Mutations in a minibinder against a transposase

Target sequence, transposase (possibly a single domain of it): MAAVLNRLRRAQGQLAGVINMIEQGRDCKDVVTQLAAVSRALDRAGFKIVATGLRECLTGEAAEGQEPMSEAELEKLFLALA

Starting binder, 94 residues: SKEKEYRKELIQILKEFLSEYGDDISDPRIDLLRLVWKAGIRNKVSADIVRKAFEALQNMTPEEAKALVDKYDANPGGDDDEAVRALFDFLLNQ

The predicted pose of the binder on its target:
Amino acid sequence: MAAVLNRLRRAQGQLAGVINMIEQGRDCKDVVTQLAAVSRALDRAGFKIVATGLRECLTGEAAEGQEPMSEAELEKLFLALA
Amino acid sequence: SKEKEYRKELIQILKEFLSEYGDDISDPRIDLLRLVWKAGIRNKVSADIVRKAFEALQNMTPEEAKALVDKYDANPGGDDDEAVRALFDFLLNQ
């Protein structure tokens, strides 16, 4: 999970950059291109979070104080990220 | 429905192959698996072809997988259907 947090923090910085580009009046093509990169970074992080949940479901092991996601919940989340 | 069955089949293939990668969620083969699966769903690629692509990526080193991820995911237009189909062609011809 530390690797996911690091990727999310990087995406957060990239999003701040997009906001700054808009405030500076940068060309729309450049803004959307960078925003698309942020979107892909978030999708990668989300996919890894759900993959961790799948692993916990298959092993029956979850973080303390948490219940493993059901198989139906995992399927719904994978489709949402597709 | 056929659409529901297709989605369930693709999810089952994904679950099967993700279980092979242990606890290392930073493994670049997981990133490549994401690219292949997402492209398969979006383009309604047959489950057989998706499975074969997953089998091919399992035989890659993490370094080889990272190179492909960097090639296809870092492009600002990164989910371009043409680029994704080139990825499938590459994997299936290895």

The site lay mainly on the target's helices. The binder's first helix ran along a nonpolar patch formed by target F47, A51, L54, F78 and L79, with target E71 and E75 at its edge. The second helix shared that patch and reached target R7, D43, R44, K48 and the terminal A82, while binder D73 in the fourth helix paired with target R44. All structures and effects on binding were computed, not measured. Mutations always refer to the binder, and the starting design served as the first running best.

Mutant 1. The predicted effect of D27->E on affinity was beneficial. D27, in the second helix, had made no steady contact, whereas E27 lay against target R7 and formed a salt bridge with it. The extra methylene probably brought the carboxylate within reach. Although binder D31 and K38 lost their bridges to target K48 and D43, this mutant became the running best.

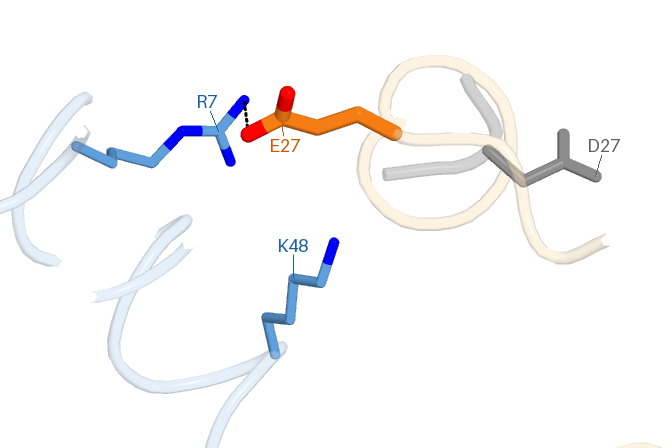
D27->E beside target R7 and K48, with the old side chain gray, the new one orange and target residues blue. Throughout, dashed lines are the polar contacts of just the one model drawn; a bond that most other predictions lack is treated as absent in the text.

Mutant 2. The sequence containing I11->E + K15->Q + E27->R was predicted to bind far more loosely and was dropped. It yielded no reliable pose, so only the old contacts offered clues. I11 had rested on target E75 and L79, K15 had paired with target E71 and E75, and E27 with target R7. The mutations removed those pairs and could have set like charges together at positions 11 and 27.

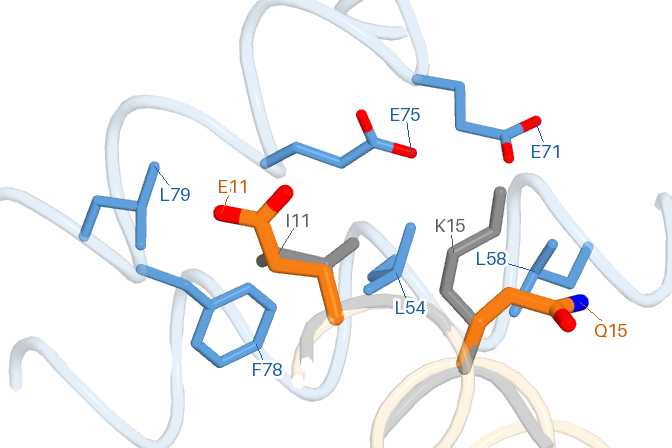
K15->Q + I11->E laid onto the earlier design's pose, near target L54, E71, E75 and L79.

Mutant 3. Carrying W37->F, the binder was probably weaker than the running best, so W37 stayed. In the second helix, its indole had covered target F47 and F78 and donated a hydrogen bond to the F78 backbone. F37 touched only target A82. A smaller ring with no donor seemed to fill this spot less well in this background.

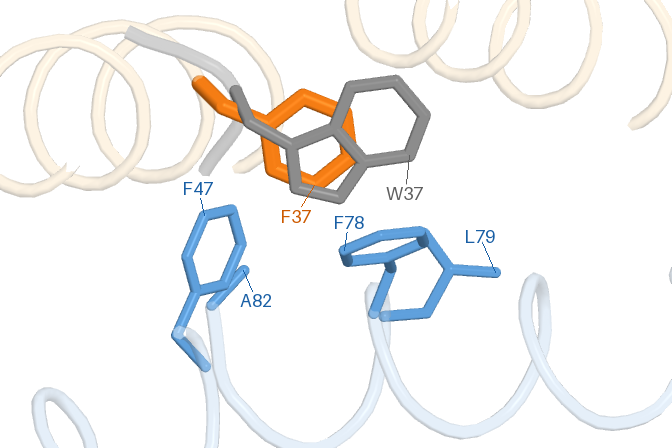
W37->F among target F47, F78, L79 and A82.

Mutant 4. No effect on affinity was expected from I30->M, and the running best was unchanged. Both side chains reached from the second helix to target F47, and methionine exchanged a contact with target K48 for one with A51. One nonpolar chain apparently served as well as the other.

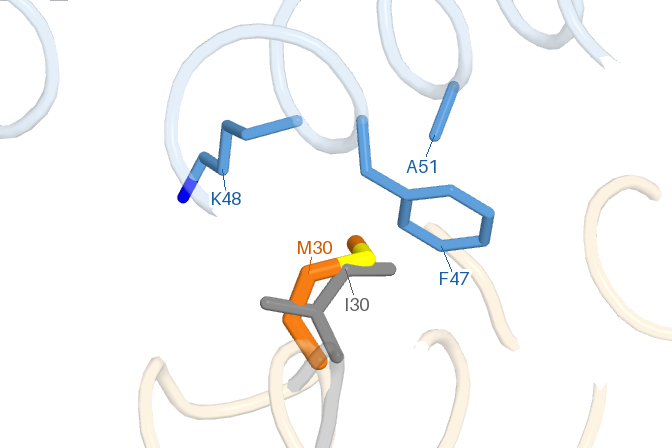
I30->M next to target F47, K48 and A51.

Mutant 5. The sequence containing S19->A + I30->M + R34->Q bound more tightly in the prediction and became the running best. R34 had held its positive charge close to target R44. Q34 hydrogen bonded to that arginine and kept the contact with target F47. A19 only grazed target L58, which S19 had leaned on, and M30 behaved as in mutant 4. Binder K38 and D73 also gained salt bridges to target D43 and R40. Relief of repulsion at position 34 was a plausible cause, though that mutation was never tested alone.

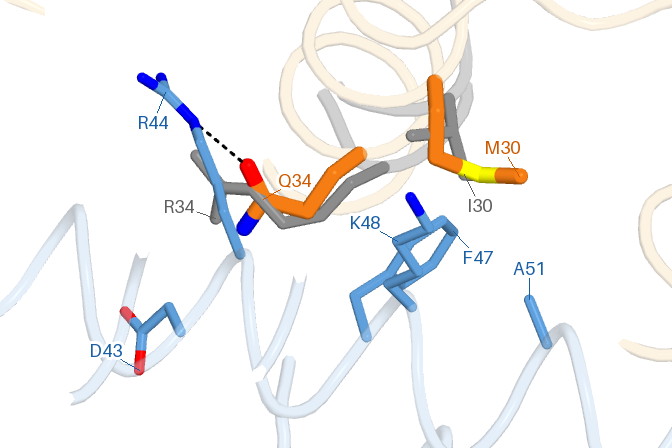
R34->Q + I30->M with target D43, R44, F47, K48 and A51.

Mutant 6. With L14->V + Q34->D, the binder was likely weaker than the running best, and neither mutation was kept. L14, in the first helix, had spanned target F47 and F78, but valine reached only F78. D34 still touched target F47 but lost the hydrogen bond to R44 and formed no salt bridge in its place. Both replacements may have been too short, and D34 also brought a negative charge toward target D43.

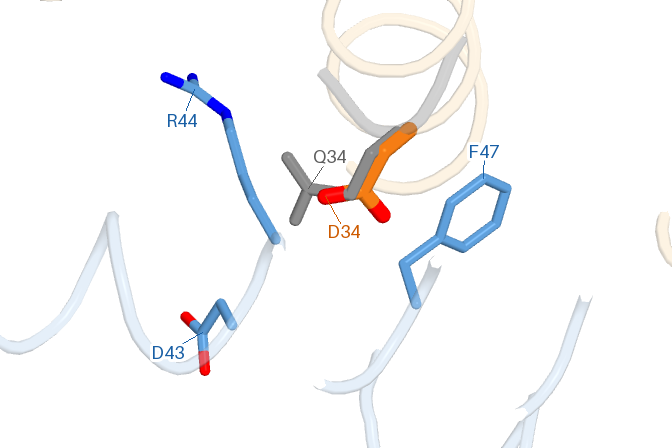
Q34->D near target D43, R44 and F47.

Mutant 7. The computed effect of K15->Y + L18->A on affinity was detrimental, and the pair was discarded. Y15 kept the contact with target L54 and hydrogen bonded to the E71 backbone, but gave up the lysine's salt bridges to E71 and E75. One turn further along the first helix, L18 had covered target A51, L54 and F78, while alanine met only L54. The lost charge pairs, the thinner nonpolar packing or both could have been responsible.

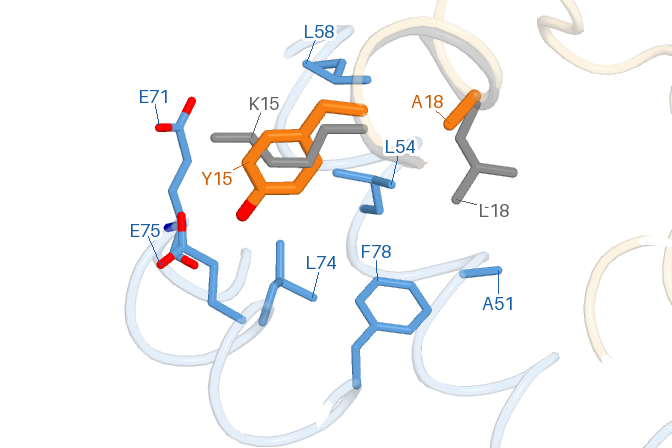
K15->Y + L18->A facing target A51, L54, E71, E75 and F78.

Mutant 8. The sequence containing R7->Q + K15->M was predicted to bind more tightly and took over as the running best. Binder Q7 lay on target L79, as the arginine had. M15 lost the salt bridges to target E71 and E75, but still touched L54 and E71 and now reached F78. Those bridges were evidently dispensable here, perhaps because a flexible nonpolar chain suited the patch, although the two mutations were not separated.

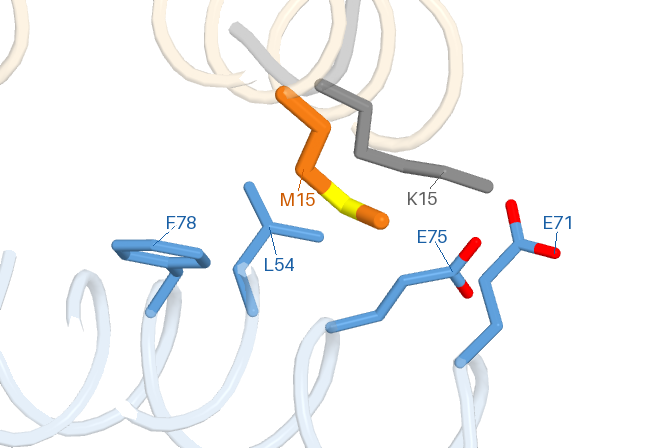
K15->M with target L54, E71, E75 and F78.

Mutant 9. Carrying I11->R + M15->V, the binder was probably much weaker than the running best, which was retained. R11 formed a salt bridge with target E75 but lost the isoleucine's contact with L79. V15 kept target L54 and fell short of E71 and F78. The new charge pair apparently could not make up for the lost packing along the first helix.

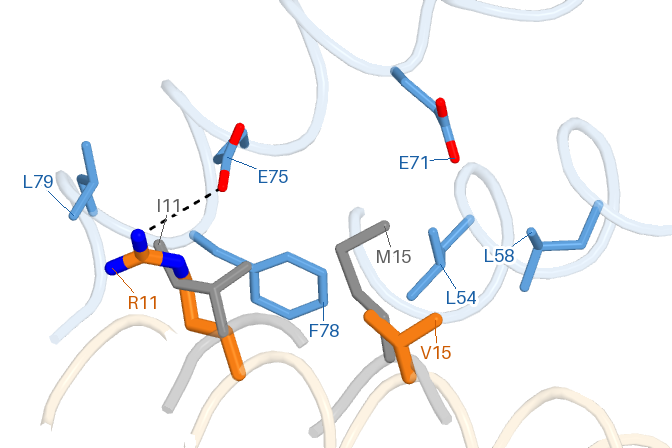
M15->V + I11->R near target L54, E71, E75, F78 and L79.

Mutant 10. The modelled effect of K38->Q + D73->L on affinity was unfavorable, and both were left behind. Q38 replaced the salt bridge to target D43 with hydrogen bonds to D43 and the L81 backbone. L73 still touched target R40 but lost the aspartate's salt bridges to R40 and R44 and its backbone hydrogen bond. This charged part of the site seemed to prefer opposite charges to neutral partners.

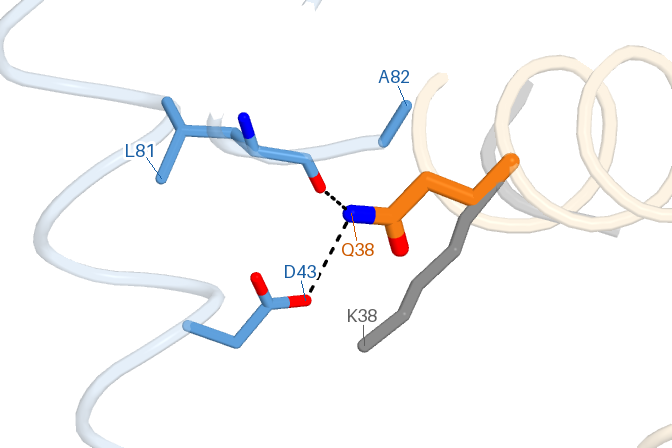
K38->Q beside target D43, L81 and A82.

Mutant 11. The sequence containing R42->P bound more loosely in the calculation and was not kept. Arginine and proline alike only brushed target A82, so direct contacts did not explain the result. Proline lacks a backbone NH and may have disturbed the second helix. Farther away, the backbone hydrogen bond between binder A19 and target R55 disappeared.

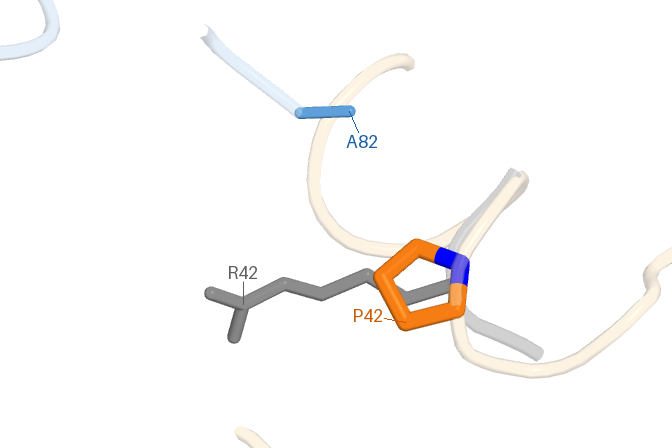
R42->P near target A82.

Mutant 12. With A19->L, the binder was likely weaker than the running best, so alanine stayed. Leucine added contacts from the first helix to target L54 and L58, but the backbone hydrogen bond to R55 was lost, as was the salt bridge from binder E27 to target K48. The added bulk may have shifted how the binder sat.

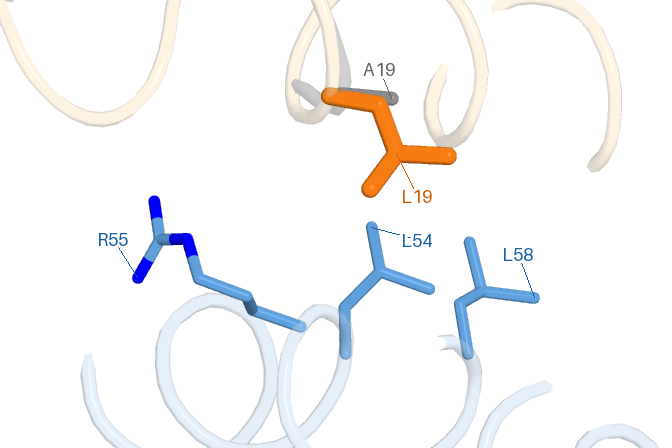
A19->L against target L54, R55 and L58.

Mutant 13. The predicted effect of L14->M + L18->Y on affinity was strongly detrimental, and both leucines were retained. M14 touched target F47 and F78 just as leucine had. Y18 kept target A51 and L54 and lay against R55, but lost F78 and the backbone hydrogen bond to R55. Binder M15 also came off target F78. Crowding by the tyrosine ring was a reasonable guess, though a cost from M14 could not be excluded.

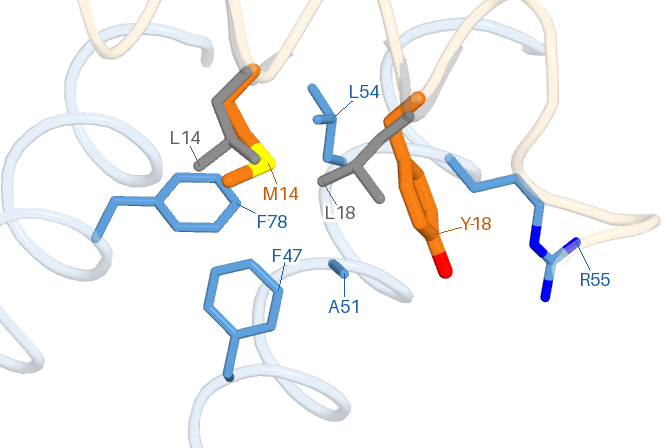
L18->Y + L14->M among target F47, A51, L54, R55 and F78.

Mutant 14. The sequence containing I11->A + K38->R was expected to bind more tightly and became the running best. A11 kept target L79 and let go of E75, which binder K8 and M15 now touched, while binder W37 gained L79. R38 preserved the lysine's salt bridge to target D43 and its contact with A82. The small alanine may have let its neighbors settle closer, but the arginine could also have contributed.

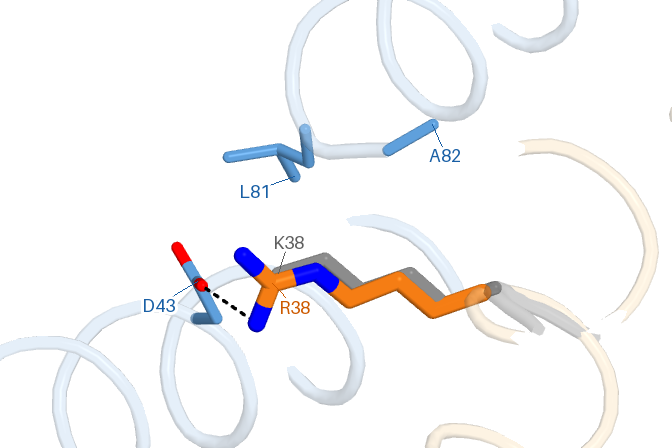
K38->R with target D43, L81 and A82.

Mutant 15. Carrying M15->W, the binder was probably far weaker than the running best, and methionine was kept. M15 had fitted among target L54, E71, L74, E75 and F78. Tryptophan held the first three but lost E75 and F78, and binder K8 also left target E75. The broad, rigid ring seemed unable to follow the methionine's path to F78.

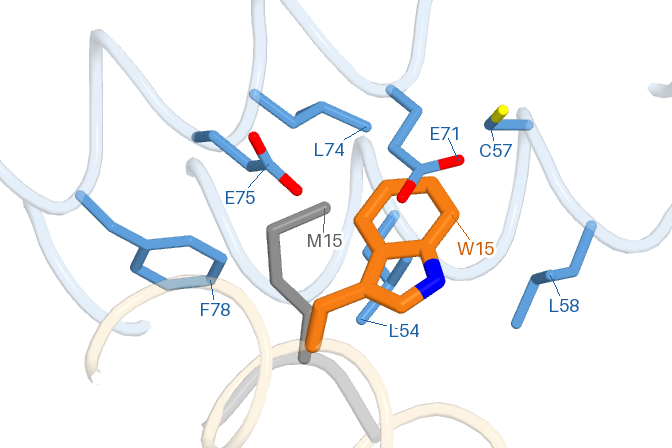
M15->W surrounded by target L54, L58, E71, L74, E75 and F78.

Mutant 16. No effect on affinity was expected from Y6->H + W37->F + I41->V, and the running best stood. Position 6 made no steady contact with either side chain. F37 kept target F78 and A82 but lost L79, which V41 picked up alongside A82. Retaining F78, or the valine's new contact, may explain why phenylalanine was tolerated here but not in mutant 3.

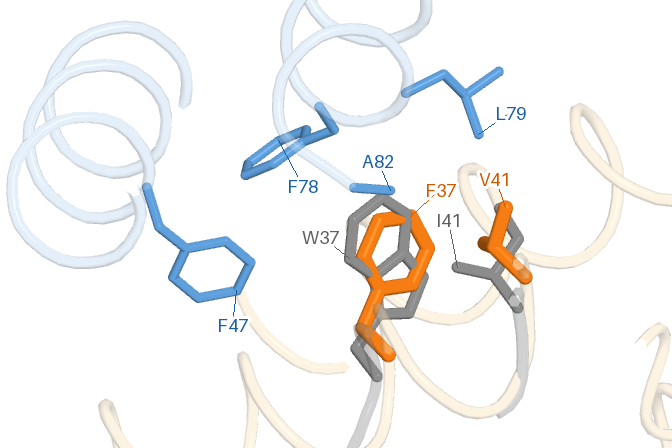
W37->F + I41->V near target F47, F78, L79 and A82.

The best design overall was mutant 14, which carried R7->Q + I11->A + K15->M + S19->A + D27->E + I30->M + R34->Q + K38->R. It had a confidently modelled interface and was predicted to bind far better than the start.

Final sequence: SKEKEYQKELAQILMEFLAEYGDDISEPRMDLLQLVWRAGIRNKVSADIVRKAFEALQNMTPEEAKALVDKYDANPGGDDDEAVRALFDFLLNQ

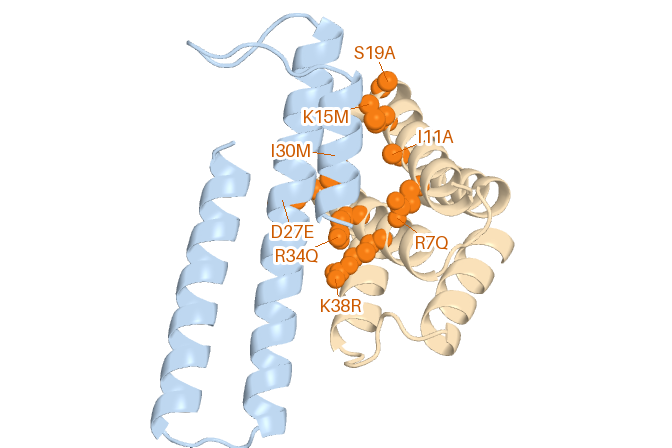
The whole final complex, with the target pale blue, the binder pale orange and side chains that differ from the start as orange spheres.

The predictions favored a binder that covered target F47, L54, F78 and L79 with closely fitting nonpolar side chains. That meant leucine at binder positions 14 and 18, flexible methionine at 15, isoleucine or methionine at 30, and tryptophan at 37, where phenylalanine was tolerated only alongside other changes. The best design had small alanines at 11 and 19. Around the patch, the predictions favored glutamate at 27 for target R7, neutral glutamine at 34 for target R44, a positive side chain at 38 for target D43, and aspartate at 73 for target R40 and R44.

The clearest things to avoid, each tested alone and predicted to weaken binding, were tryptophan at 15, leucine at 19 and proline at 42. Combined mutations also argued, less directly, against a charge at 11, shorter side chains at 14, 15, 18 or 34, and tyrosine at 15 or 18.